# Reshaping a nanobody against RNA 2',3'-cyclic phosphodiesterase

The starting design is a nanobody with no reliably modelled position on its target, the RNA 2',3'-cyclic phosphodiesterase of Aquifex aeolicus. All structures and changes in binding here come from computation, not measurement.

Target: MKVVRAFVGFFTSKSINEVAERIKKEVDLKIMGKWVEPQNVHMTLQFLGDITEAQAIEVIKNLQEISKKNIPFRIKYKGLGVFPDVKRPRVLWIGVSEGANKLTNLAKEVARLNAKKGIIPKNSKNFVPHVTICRIKSYDRKTLNELLRKYRTVEFGEDEVNKIALISSTLTSVGPIYTVVEEFYLGG

Starting design: QVQLVESGGGMVQPGGSLRLSCAASGFTFSYYDMSWVRRAPGKGPEWVSDISGSGDYTYYADSVKGRFTISRDNAKNTLYLQMNSLKPEDTALYYCAKDLGEYSYGTEFDYWGQGTQVTVSS

Residues are numbered sequentially along each chain, not by an antibody scheme. Swaps are always in the binder, and each step is compared with the working design, the best so far.

## 1. Y57E+Y105W

Y57E in CDR2 and Y105W in CDR3 are together predicted to weaken binding. One trades a ring for a negative charge, and the other enlarges a ring. Neither design has a dependable pose, so contacts cannot explain the result. The starting design stays.

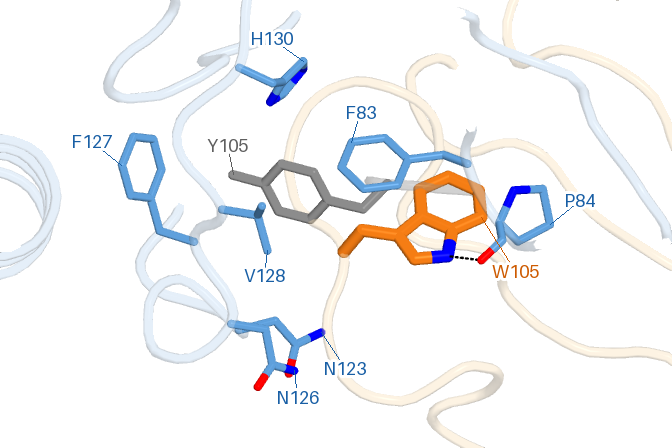
Y105W near target F83, N126, F127 and V128, with the old side chain gray, the new one orange and target residues blue. Here and below, any dashes link polar atoms that lie close in one sampled model; the text goes by what most predictions agree on, which may be fewer bonds.

## 2. Y31W+Y105W

Pairing Y105W with Y31W in CDR1 is predicted to strengthen binding greatly. A defined pose emerges: binder W31 rests against target V3, V4, R5, D50 and L171, while binder W105 meets target N126, F127 and V128.

Broad indole rings plausibly suit these partly nonpolar patches, though neither swap can be credited alone. Both enter the working design.

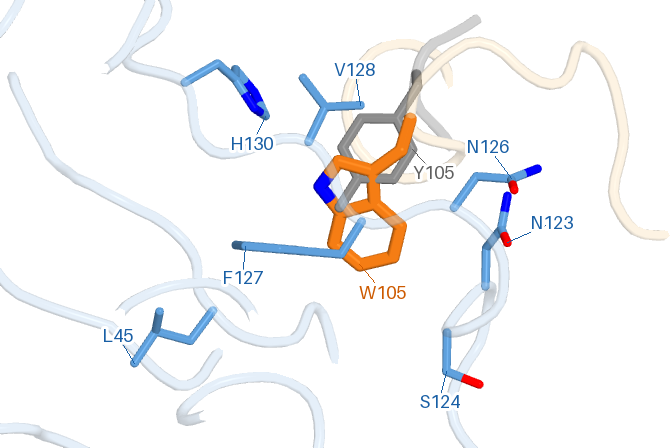
Y105W beside target L45, N126, F127 and V128.

## 3. W31Y+D33Y+L100T

Predicted binding weakens sharply with W31Y+D33Y in CDR1 and L100T in CDR3. The pose becomes uncertain again. Beforehand, binder W31 covered the patch around target R5, binder L100 lay against target F47, and binder D33 had no consistent partner. The damage cannot be traced to one swap, and all are discarded.

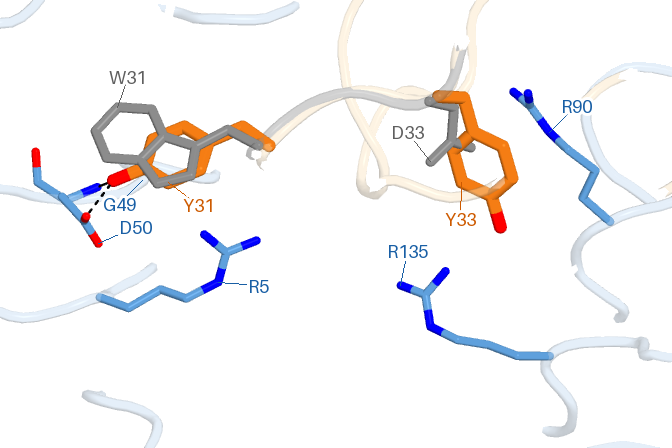
W31Y+D33Y near target R5, D50, R90 and R135, with the old binder overlaid on the new pose.

## 4. D50T+L100M+S104G

D50T in CDR2, with L100M+S104G in CDR3, is predicted to strengthen binding. Binder D50 formed salt bridges with target R88 and R90, whereas threonine only grazes R90. Binder residue 100 leaves target F47 to brush K122, and binder residue 104 loses its faint contact with target N123. Binder Y57 moves from target K34 to I136.

These changes are mostly losses and do not readily explain the gain, although glycine may let CDR3 bend more comfortably. All three swaps carry forward.

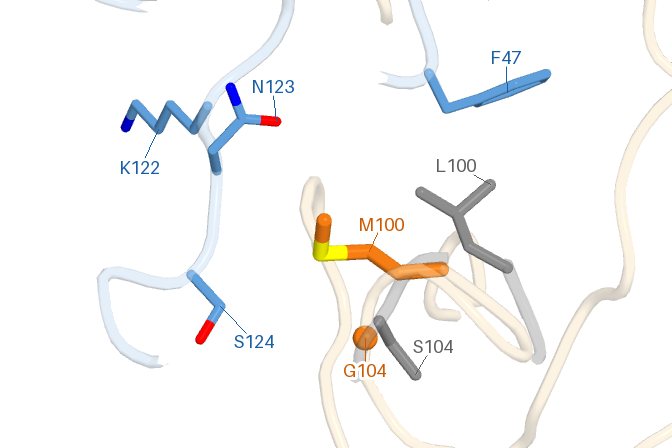
L100M+S104G with target F47, K122, N123 and S124.

## 5. W31Y+G53P

Combining W31Y with G53P in CDR2 is predicted to weaken binding substantially. The smaller ring hydrogen-bonds to target D50 but gives up target V3, V4 and L171. Binder T28 also loses its hydrogen bonds to target D50, while binder residue 53 has no lasting contact either way. Reduced packing may contribute, as may proline's rigid backbone. The pair is dropped.

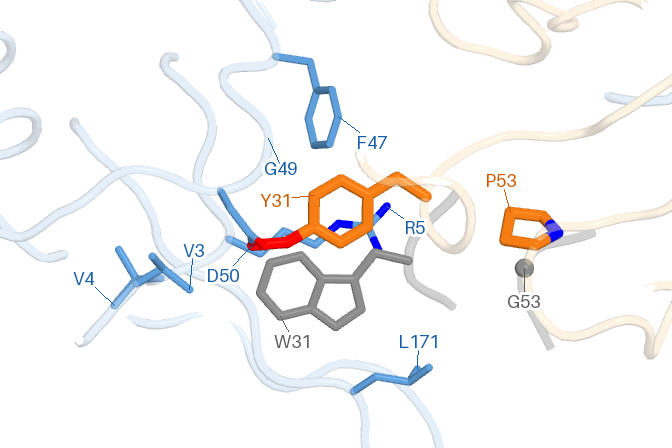
W31Y+G53P with target V3, V4, R5, D50 and L171.

## 6. E108D

On its own, E108D in CDR3 greatly weakens predicted binding. Glutamate hydrogen-bonded to target S124, and aspartate, one methylene shorter, instead forms a salt bridge with target R88. Binder Y32 and W105 lose their packing against target F47 and V128, respectively, suggesting that the new pairing comes at a cost elsewhere. The working design keeps E108.

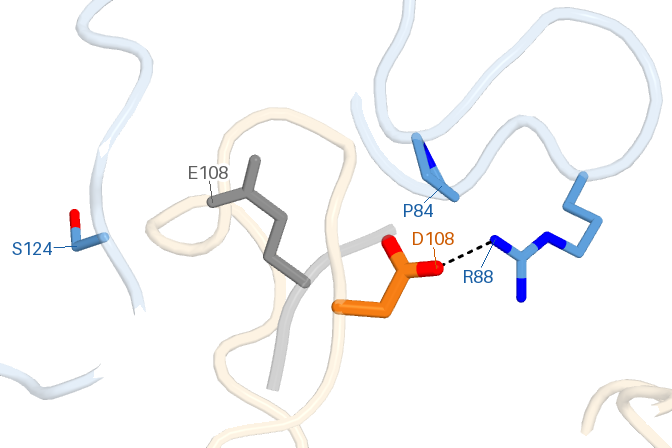
E108D among target P84, R88 and S124.

## 7. W31Y+S52D+E108D

W31Y+E108D, joined by S52D in CDR2, is predicted to weaken binding. The pose shifts, placing binder Y31 against target L171, T172 and S173. Binder residue 52, previously unpartnered, forms a salt bridge with target K137, and binder residue 108 exchanges target S124 for a bridge to K125.

These attractions apparently fail to offset the loss of binder T28's bonds to target D50 and binder Y32's contact with target F47. Nothing is kept.

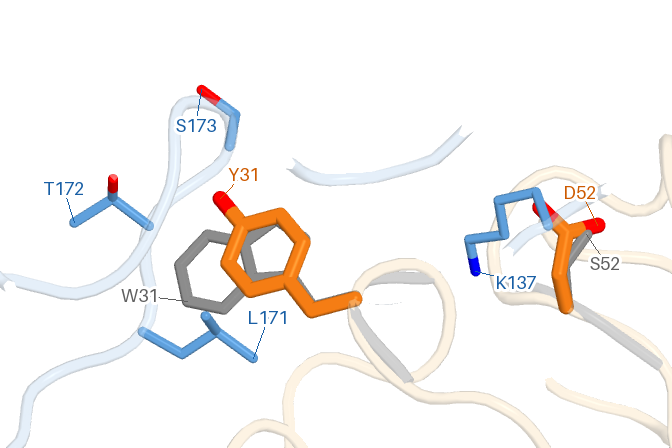
W31Y+S52D near target K137, L171, T172 and S173, with the old binder superimposed on the new pose.

## 8. W31Y+D56E+G101A

With W31Y, D56E in CDR2 and G101A in CDR3, predicted binding is essentially unchanged. In a shifted pose, binder Y31 lies against target R5, F47, G49 and D50, without tryptophan's reach to target V3, V4 and L171. Either acid at binder position 56 merely skims target K137.

Binder G101 hardly reached target R90, whereas alanine nestles against target P84. Gains and losses may cancel, and the working design stands.

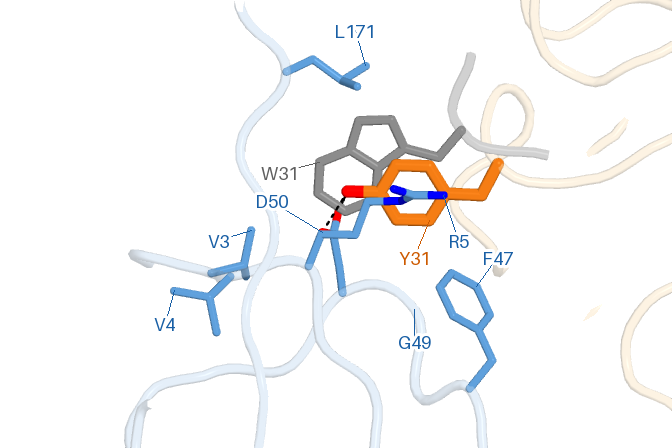
W31Y with target R5, F47, G49, D50 and L171.

## 9. W31Y+G53P+G101A

W31Y+G53P+G101A is predicted to strengthen binding. Binder Y31 retains only target R5 and D50 from tryptophan's patch, and binder P53 has no regular partner. Binder A101 again meets target P84, while binder T50 settles against target R90 and binder Y59 hydrogen-bonds to target R135.

This design differs from step 5 only by G101A, which isolates alanine's benefit in this background. Its methyl group probably fits against the target's proline ring and may also steady CDR3. All three swaps join the working design.

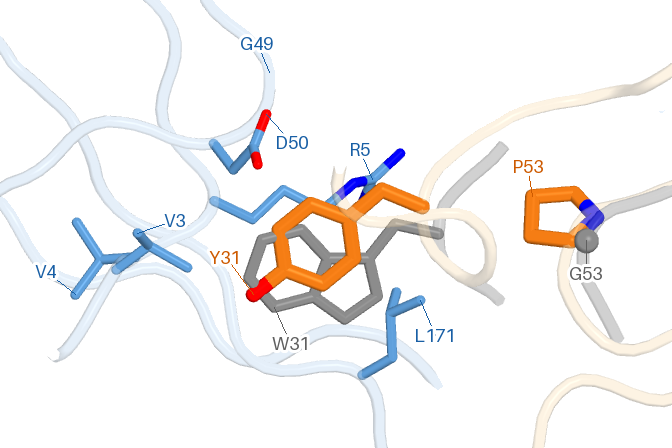
W31Y+G53P near target V3, R5, G49, D50 and L171.

## 10. S52D+P53S+E108D

Predicted binding weakens with S52D+P53S+E108D. Binder residue 52 trades a marginal contact with target R135 for one with K34, and binder residue 53 remains unengaged. Binder D108 keeps the salt bridge that glutamate now makes with target R88, but sits close to target D85.

That repulsion may hurt, as may the loss of binder D33's bridge to target R135. The swaps are set aside.

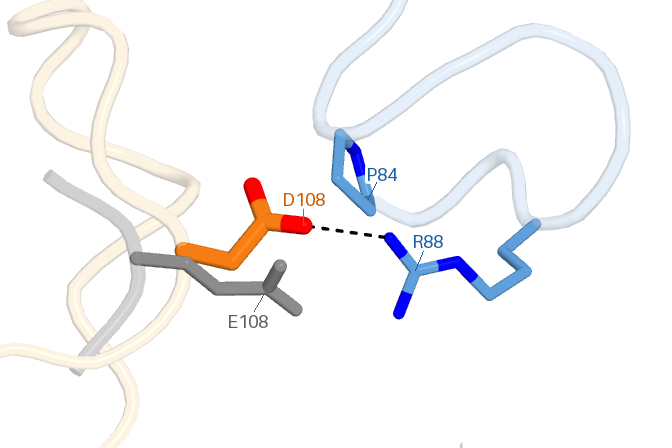
E108D beside target P84 and R88.

## 11. S52D+D56E

The CDR2 pair S52D+D56E is predicted to leave binding about the same. Before and after, these positions only brush target R135 and K137, respectively. Placing an acid near a basic residue evidently does not guarantee a salt bridge. Neither swap is adopted.

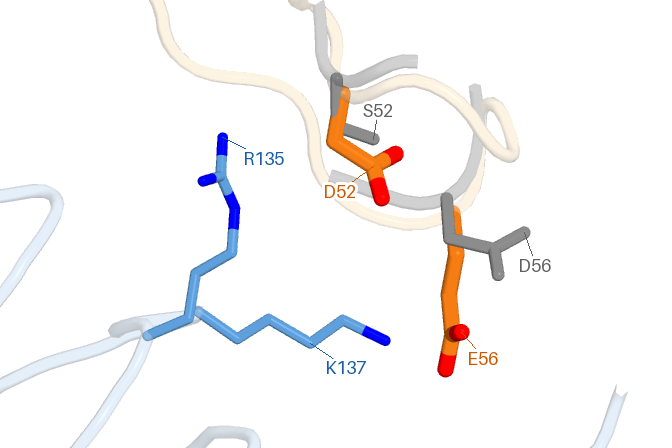
S52D+D56E with target R135 and K137.

## 12. E108D

In the current working design, E108D alone is predicted to weaken binding severely. The salt bridge to target R88 survives, but binder Y32 loses its hydrogen bond to target D50, and binder W105 parts from target K108. As in step 6, the shorter side chain may reach the arginine only by disturbing other contacts. Glutamate stays.

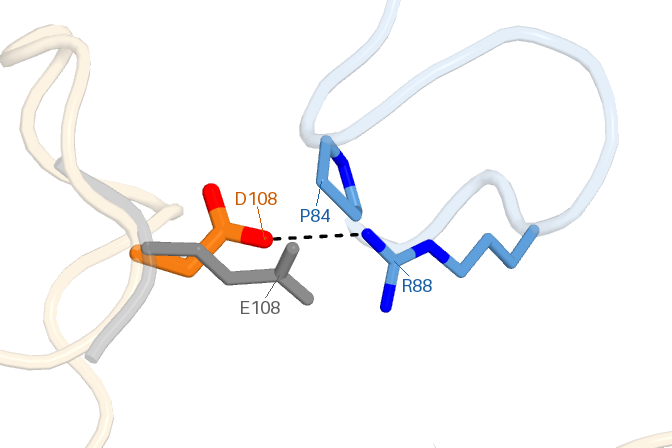
E108D with target P84 and R88.

## 13. T50Y+S52D+Y57H

Making T50Y+S52D+Y57H in CDR2 weakens predicted binding by a wide margin. Binder Y57 had lain across target G33, R135, I136 and K137 and hydrogen-bonded to the backbone of target K34. Now the nanobody sits differently: its H57 and D52 have no stable partners, and its residue 50 contacts target K137 instead of R90.

Either the lost tyrosine at 57 or the added bulk at 50 could be responsible. The working design is retained.

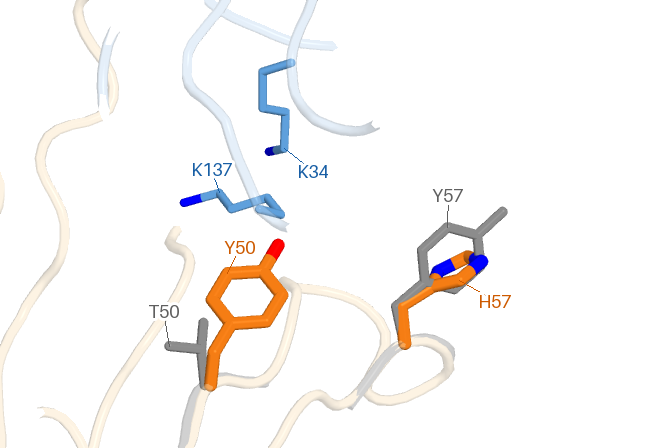
T50Y+Y57H near target K34 and K137, with the old binder laid over the new pose.

## 14. S52D

S52D by itself makes no appreciable difference to predicted binding. Aspartate, like serine, scarcely reaches target R135. This suggests that the setbacks in steps 7, 10 and 13 owe more to the accompanying swaps. Serine remains.

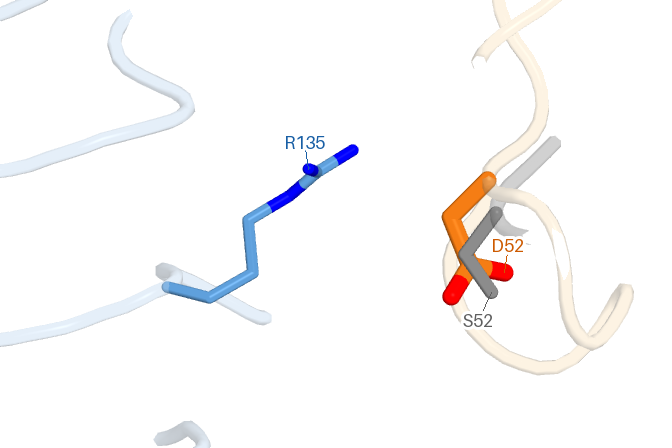
S52D beside target R135.

## What this target wants from a binder

The best design comes from step 9 and carries D50T+G53P+L100M+G101A+S104G+Y105W, with position 31 back to tyrosine. It has a confidently modelled interface and is predicted to bind far more strongly than the start.

Final design: QVQLVESGGGMVQPGGSLRLSCAASGFTFSYYDMSWVRRAPGKGPEWVSTISPSGDYTYYADSVKGRFTISRDNAKNTLYLQMNSLKPEDTALYYCAKDMAEYGWGTEFDYWGQGTQVTVSS

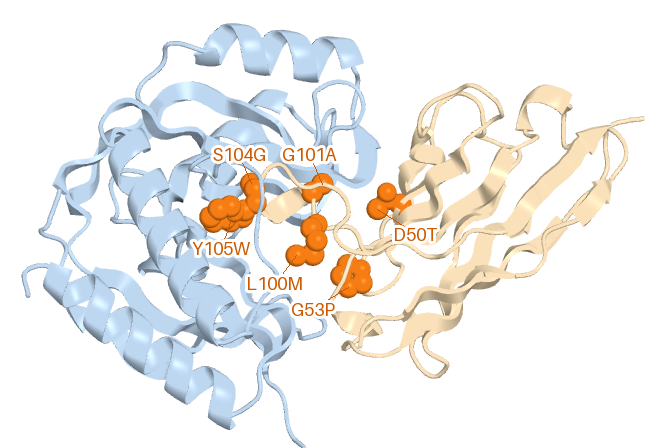
The final complex, with the target pale blue, the binder pale orange and side chains that differ from the start as orange spheres.

The predictions favor aromatic contacts from all three loops. Binder W105 lies against target A107, K108, A111, N123 and F127 and hydrogen-bonds to the backbone of target L45. Binder Y32 and Y103 cover target F47, while binder Y57 and Y59 engage the strand around target R135. Binder T28, Y31 and Y32 gather around target D50, with either tyrosine or tryptophan workable at 31, depending on the other swaps.

They also favor acids positioned to meet arginines: binder D33, D99 and E102 pair with target R90 or R135, and binder E108 with target R88. Small residues complete the fit, with binder A101 against target P84 and the backbone of binder G104 hydrogen-bonded to that of target V128.

The predictions argue against shortening binder E108 and, less conclusively, against replacing binder Y57 or D33, which changed only alongside other swaps. Adding an acid at binder position 52, or lengthening the one at 56, offers no expected gain.